Engineer: The target is an HTH marR-type domain-containing protein.

Target sequence: MLSISMSTDSTPAPAAPALSSPAADLRMATFRLARRLRSQRAVDTMSDAQFAVLAALSVHGQHTLGELADRERVSAPSMNRTVNCLEESGYLTRTTDTDDRRKVNIALTDAGRSVVEETVRRRDSWLEDALAELTPSQRDVLRSAAELMREVAAR

Starting minibinder: MSQFKKEVRKDMKFVAKEAALVLREVLEANKDNPEVVKFARKKFREFMKAFKELMKRLEETDDNEELDKIFDELYDAYYEFAKEVS

Modelled complex:
């Protein structure tokens, strides 16, 4: 509920409780933290969209182009361009499915796996340094929050 | 321009859109209270001035540490704006 404080009569309207819901606060805090993690890059020239493709392949295994486009919520032509760039750079390959020759599977190369692993290492290292500045109690709060965030994200 | 700079610019524009959304919600919730409306509009203009200055600084640098600092300053300005008017 919005409340207007009368703390100063000669200034603009007094401070009120935040109108943003707890959901909005969580969304924006999550956005800010995620941005700092994304800035920790193994490959300076790789876009967030390009890395997201490699990460999806790392976590979920091989995909068709259509499955990647659906997961990343982009058009098939846009995903094809991203996949072409990553293939040209040596991070993923296309192979024809052994059971359905019309099906083309996209999978990580060893180089693609290495980029994902190094990026994760850099992000975890940054986060470990940032967490070291908190108290043990504050770190415990974040540990509990992460569990809840995983549960909410799975719904 | 680097991919990182493009992404920081996109993220800064996202924050500015969030600030505009906050303003719209405050104005709608307080349409019958001209002093709250006047205060919120003033604070939003101050935020937008800061946004424009930070966007100019962003265009003038390719240093990733400076780009991160610019974003952090914008986010802090956004957060203070949202707290003051909400």
């Amino acid at each position: 509920m919005l409340s207007i404080s009368m703390s100063t009569d000669s200034t603009p309207a007094p401070a009120a409780p935040a109108l943003s819901s707890p959901a909005a606060d969580l969304r924006m805090a999550t956005f800010r933290l995620a941005r700092r993690l994304r800035s920790q890059r193994a490959v300076d020239t790789m876009s967030d969209a390009q890395f997201a493709v490699l990460a999806a392949l790392s976590v979920h295994g091989q995909h068709t182009l259509g499955e990647l486009a659906d997961r990343e919520r982009v058009s098939a032509p846009s995903m094809n361009r991203t996949v072409n760039c990553l293939e040209e750079s040596g991070y993923l390959t296309r192979t024809t499915d052994t059971d359905d020759r019309r099906k083309v599977n996209i999978a990580l190369t060893d180089a693609g796996r290495s980029v994902v692993e190094e990026t994760v290492r850099r992000r975890d290292s940054w986060l470990e340094d940032a967490l070291a500045e908190l108290t043990p109690s504050q770190r415990d709060v974040l540990r509990s929050a992460a569990e809840l965030m995983r549960e909410v994200a799975a719904r | 321009m680097s991919q990182f700079k493009k992404e920081v610019r996109k993220d800064m524009k996202f924050v500015a859109k969030e600030a505009a959304l906050v303003l719209r919600e405050v104005l709608e919730a307080n349409k019958d209270n001209p002093e709250v409306v006047k205060f919120a509009r003033k604070k939003f203009r101050e935020f937008m001035k800061a946004f424009k200055e930070l966007m100019k600084r962003l265009e003038e640098t390719d240093d990733n540490e400076e780009l991160d600092k610019i974003f952090d300053e914008l986010y802090d300005a956004y957060y203070e704006f949202a707290k003051e008017v909400s």

Analyst: All structures and binding effects here come from computation, not measurement.

Engineer: The first candidate changes the binder's Glu7 to Ala, Val36 to Ala and Lys83 to Asn. What happens?

Analyst: Predicted binding is unchanged, so the baseline stays. In helix 1, Glu7 forms a salt bridge with target Arg41 but lies near the like-charged Asp48. Alanine gives up both attraction and repulsion, which may offset each other, and the binder shifts. Ala36 and Asn83 make little or no contact.

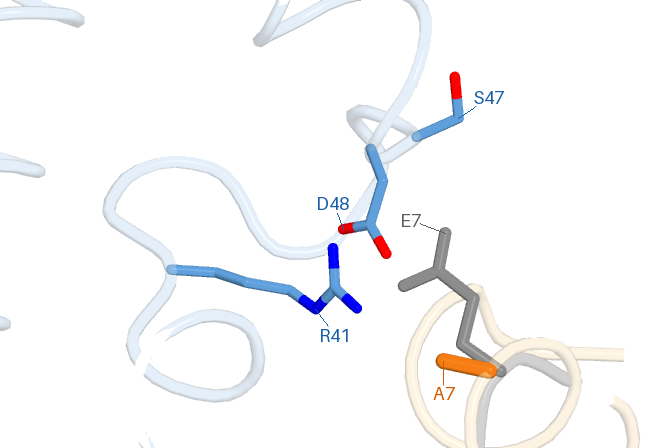
Glu7 to Ala near target Arg41 and Asp48, with the old side chain gray, the new orange and target residues blue. These views use one predicted model apiece and draw its polar contacts as dashes; the discussion ignores those that don't recur across predictions.

Engineer: What about Phe14 to Ile, Tyr78 to Met and Ser86 to Gln?

Analyst: Predicted affinity is higher, and all three enter the baseline. Ile14 keeps target Phe31 but loses Met28, while Met78, in helix 3, touches Leu19 as well as Met28. At the binder's tail, the longer Gln86 hydrogen-bonds to the backbone of target Ala18 and Leu19. A better hold on that loop may explain the gain.

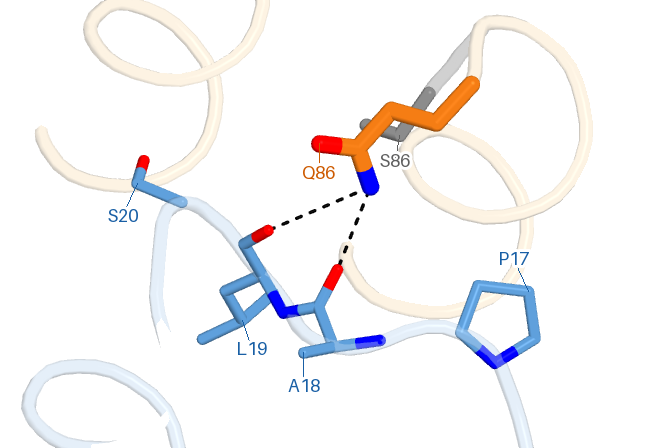
Ser86 to Gln beside target Ala18 and Leu19, with the old binder laid onto the new pose.

Engineer: And Phe4 to Glu, Glu18 to Gln and Glu25 to Lys, all in helix 1?

Analyst: Predicted binding is reduced. Glu4 gains salt bridges to target Arg35 and Arg41, but neutral Gln18 gives up the one to Arg27, and Lys25 loses the hydrogen bond to Ser20. The binder's Gln86 also releases the loop backbone, so the losses may outweigh the gains.

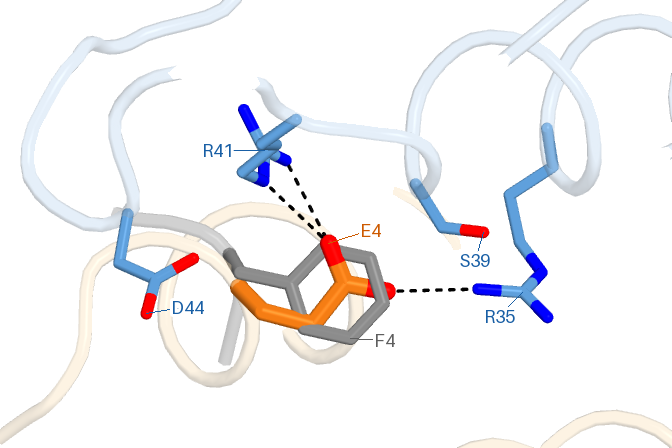
Phe4 to Glu near target Arg35, Ser39 and Arg41.

Engineer: Suppose Glu18 to Gln and Glu25 to Lys come with Lys83 to Arg?

Analyst: Predicted affinity is much lower, with no reliable placement of the binder. The glutamates had engaged target Arg27 and Ser20, while Lys83 had no lasting partner. Extra positive charge may suit this arginine-rich surface poorly.

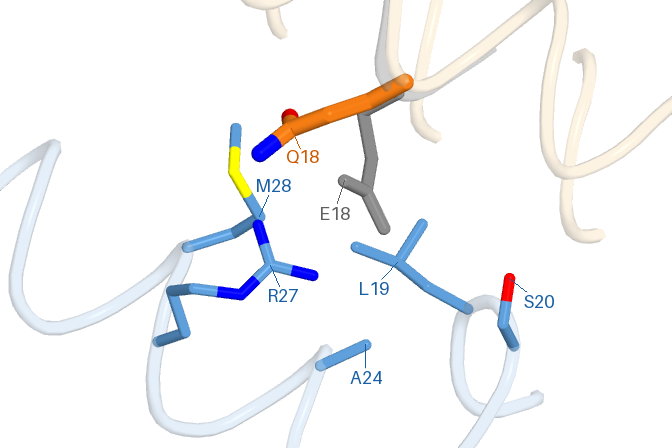
Glu18 to Gln, overlaid on the earlier pose near target Arg27 and Met28.

Engineer: How do Leu23 to Phe, Glu25 to Lys and Lys52 to Arg fare?

Analyst: They are predicted to be harmless, and the baseline stands. Binder positions 23 and 52 stay clear of the target. Lys25 hydrogen-bonds to the backbone of target Ser20, which the binder's Glu18 now engages too, so lysine is tolerable in this setting.

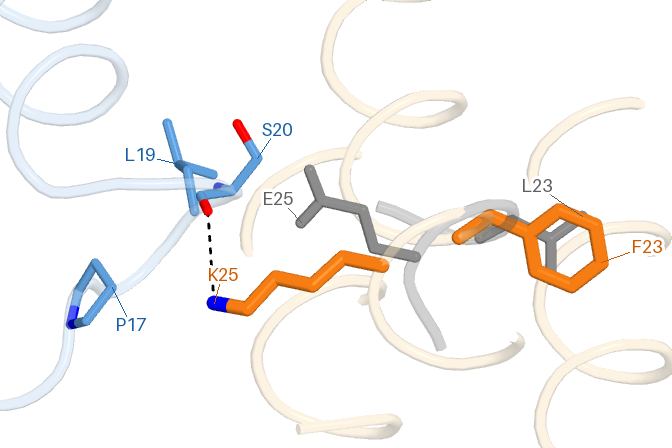
Glu25 to Lys and Leu23 to Phe, with target Leu19 and Ser20.

Engineer: Next, Phe4 to Met, Glu7 to Leu and Ala82 to Gly?

Analyst: Predicted binding is sharply reduced, and the arrangement becomes uncertain. Phe4 lay against target Ser39, Glu7 paired with Arg41, and Ala82 touched Leu19. Leucine cannot form a salt bridge, and glycine may loosen helix 3.

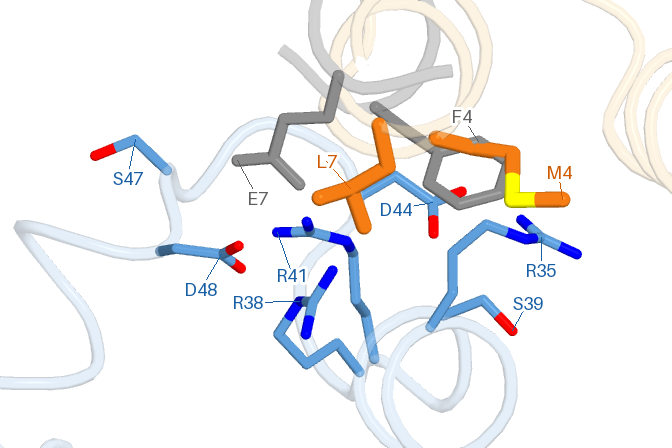
Glu7 to Leu and Phe4 to Met, overlaid on the earlier pose near target Ser39 and Arg41.

Engineer: What of Glu25 to Thr, Phe71 to Gln and Gln86 to Leu?

Analyst: This set is predicted to be very harmful, leaving no convincing complex. Phe71, in helix 3, rested against target Phe31 and Arg35, where polar glutamine is probably a poor substitute. Leucine's side chain cannot hydrogen-bond to the target loop, and threonine may fall short of Ser20.

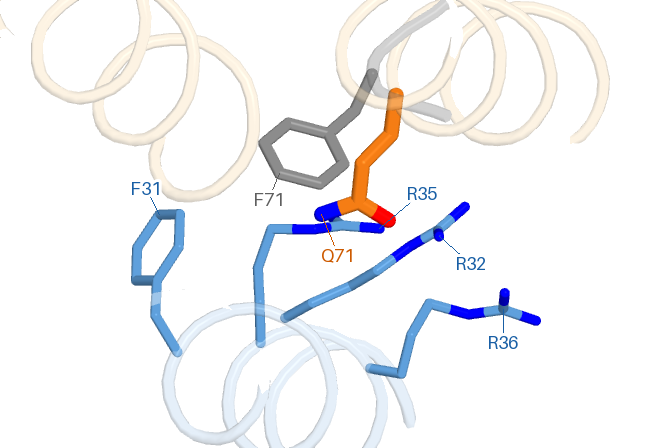
Phe71 to Gln, overlaid on the earlier pose near target Phe31 and Arg35.

Engineer: And Glu7 to Asn, Val8 to Ser and Val22 to Ala?

Analyst: Predicted affinity is far lower, without a dependable binding position. Asparagine lacks the charge that paired with target Arg41. Val8 only grazed Arg35, but Val22 contacted Leu19, so shrinking it may cost hydrophobic contact.

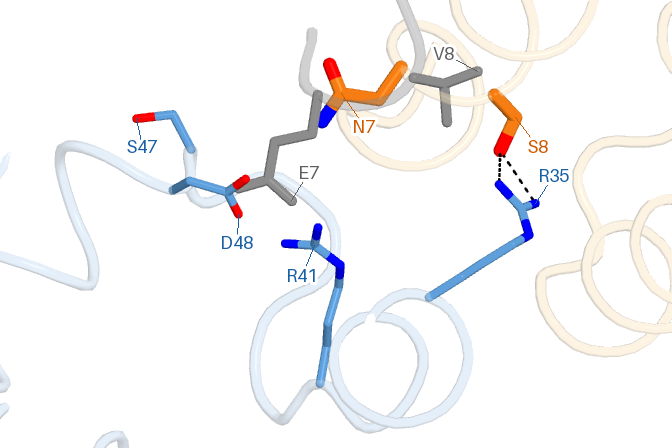
Glu7 to Asn and Val8 to Ser near target Arg35 and Arg41.

Engineer: How about Glu18 to Gly, Asp72 to Gly and Asp76 to Thr?

Analyst: Predicted binding is greatly reduced, and no clear fit emerges. Glu18 paired with target Arg27, Asp72 with Arg32 and Arg36, and Asp76 with Arg32. Removing those charges probably hurts, and glycines may destabilize helices 1 and 3.

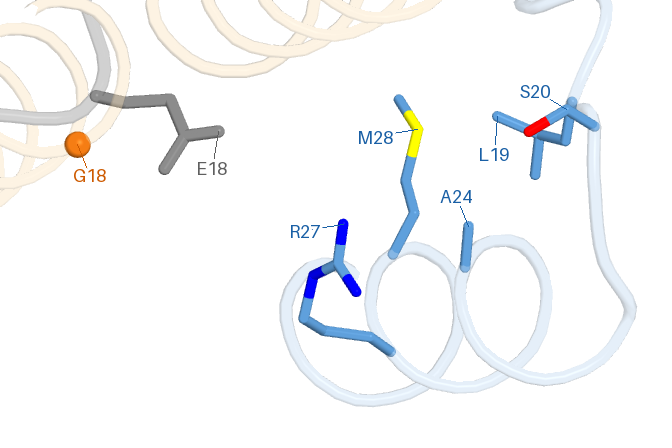
Glu18 to Gly near target Leu19, Arg27 and Met28.

Engineer: What follows from Glu7 to Asp, Met78 to Phe and Gln86 to Ser?

Analyst: Much lower predicted affinity. Asp7 keeps the salt bridge to target Arg41 but loses the hydrogen bond to Asp48's backbone. Phe78 retains Leu19 but not Met28, and short Ser86 lets go of the loop. The binder's Tyr75 and Tyr79 also lose Met28 and Leu19 respectively, suggesting a looser helix 3.

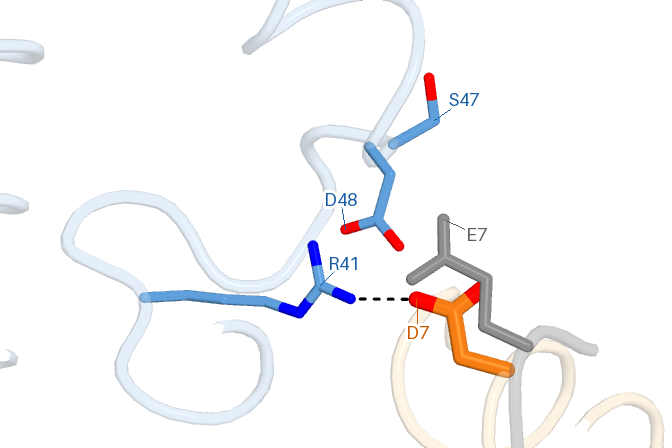
Glu7 to Asp near target Arg41 and Asp48.

Engineer: Then Glu7 to Lys, Val8 to Arg and Tyr75 to Met?

Analyst: These are predicted to be severely harmful, with the binder's location unresolved. The new positive charges could repel target Arg41 and Arg35. Tyr75 lay against Met28 and Arg32 and hydrogen-bonded to Met28's backbone, which methionine cannot replicate.

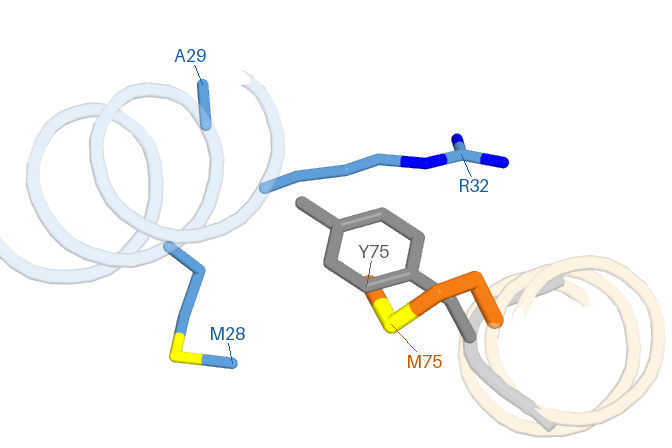
Tyr75 to Met, overlaid on the earlier pose near target Met28 and Arg32.

Engineer: What about Glu7 to Ala, Phe71 to Tyr and Tyr79 to Arg?

Analyst: Predicted binding is heavily reduced, yielding no trustworthy complex. Alanine at 7 was tolerated in an earlier combination, which points toward the others. Tyr79's ring met target Leu19 while it hydrogen-bonded to Asp25, a dual role arginine may fill poorly. Tyr71's added hydroxyl might not fit beside Phe31.

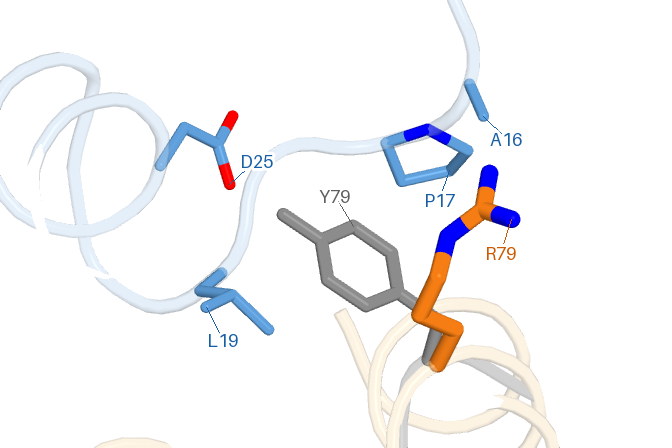
Tyr79 to Arg, overlaid on the earlier pose near target Leu19 and Asp25.

Engineer: And Glu7 to Ala with Ile14 to Thr and Asp76 to Asn?

Analyst: Predicted affinity is far lower, and the docking is unclear. Salt bridges to target Arg41 and Arg32 are no longer possible at these positions, and threonine offers Phe31 less hydrophobic surface than isoleucine did. The costs may add up.

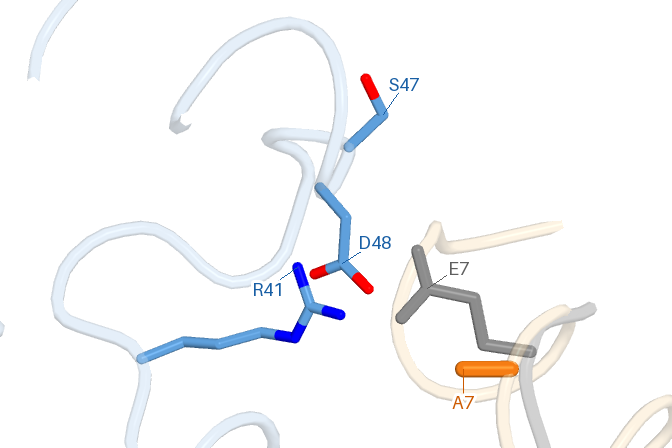
Glu7 to Ala, overlaid on the earlier pose near target Arg41 and Asp48.

Engineer: How do Glu7 to Asp, Asp72 to Met and Lys83 to Arg compare?

Analyst: The combination is predicted to be very harmful, with no well-defined fit. Asp7 keeps its charge with less reach, and Lys83 had no steady contact to lose. Methionine cannot replace Asp72's salt bridges to target Arg32 and Arg36, a plausible cause.

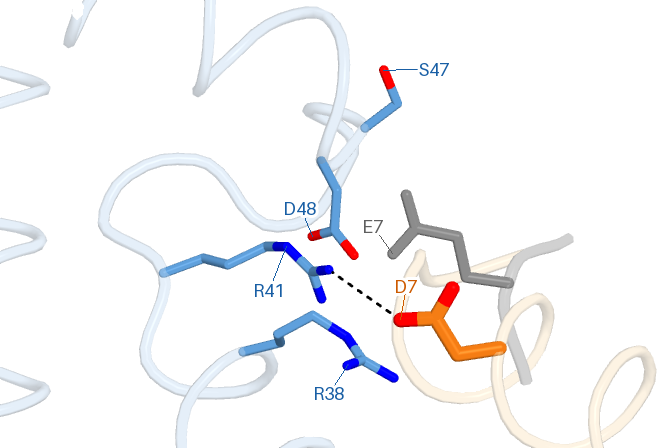
Glu7 to Asp near target Arg38, Arg41 and Asp48.

Engineer: What about Val15 to Leu, Glu18 to His and Phe71 to Tyr?

Analyst: Predicted binding is strongly reduced, and the placement is doubtful. Val15 only brushed target Met28 and Phe31, so leucine may crowd them. Histidine lacks Glu18's negative charge for Arg27, and Tyr71 again adds a hydroxyl near Phe31.

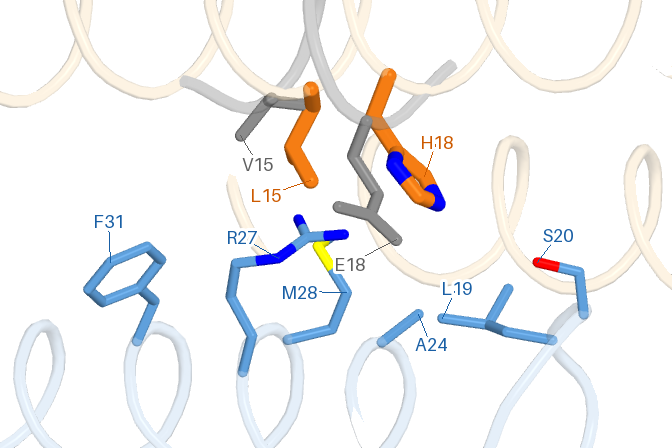
Glu18 to His and Val15 to Leu near target Arg27, Met28 and Phe31.

Engineer: And Phe4 to Glu, Glu18 to Gln and Glu65 to Lys?

Analyst: Predicted binding is improved, making this the baseline. Glu4 still touches target Ser39 and adds salt bridges to Arg35 and Arg41. Gln18 keeps Leu19 and Met28, trading its salt bridge to Arg27 for a hydrogen bond. The binder's Met78 loses its contacts, but Tyr79 gains Met28 and Gln86 reaches Ser20's backbone. Lys65 makes no lasting contact, so the contacts don't fully explain why Glu4 and Gln18 fare better with it than with Lys25.

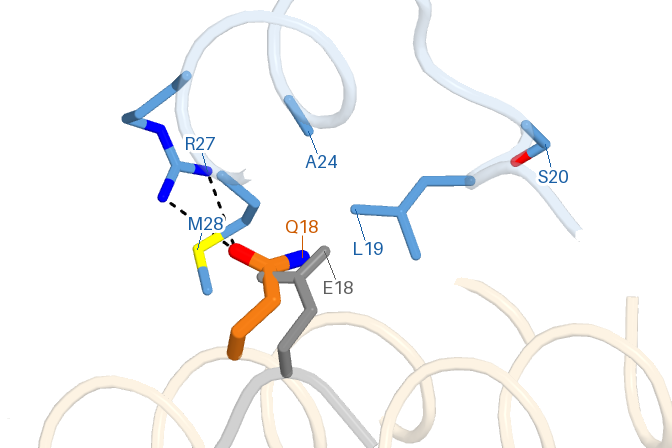
Glu18 to Gln near target Leu19, Arg27 and Met28.

Engineer: Which design is best overall?

Analyst: That last candidate, with far higher predicted affinity than the start. It carries Phe4 to Glu, Phe14 to Ile, Glu18 to Gln, Glu65 to Lys, Tyr78 to Met and Ser86 to Gln.

Final sequence: MSQEKKEVRKDMKIVAKQAALVLREVLEANKDNPEVVKFARKKFREFMKAFKELMKRLEETDDNKELDKIFDELYDAMYEFAKEVQ

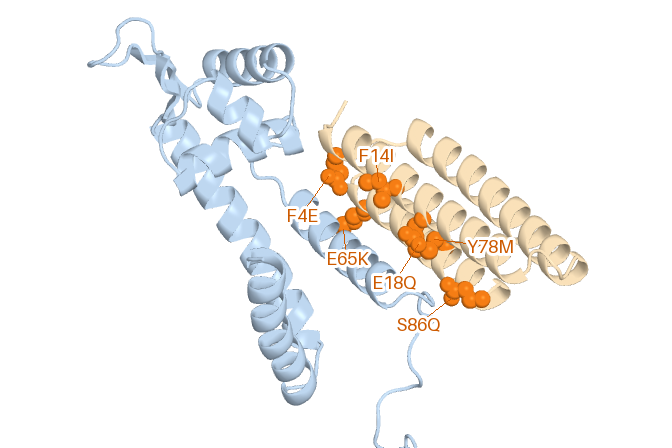
The final complex, with the target pale blue, the binder pale orange and changed side chains as orange spheres.

Engineer: What does this target want from a binder?

Analyst: The predictions favor acidic side chains facing its arginines: binder Glu4 for Arg35 and Arg41, Asp11 for Arg38, Asp68 for Arg35, and Asp72 and Asp76 for Arg32. Target Phe31 suits hydrophobic partners such as Ile14 and Phe71. Around target Met28 and Leu19, the binder's Gln18, Tyr75 and Tyr79 combine close packing with hydrogen bonds, while a long polar side chain at 86 holds the loop from Ala18 to Ser20.

Changes always came in groups, so individual roles remain inferences. Still, the predictions argue against stripping acids from 72 and 76, placing positive charge at 7 and 8, putting glycine in the contacting helices, or replacing the aromatics at 71, 75 and 79.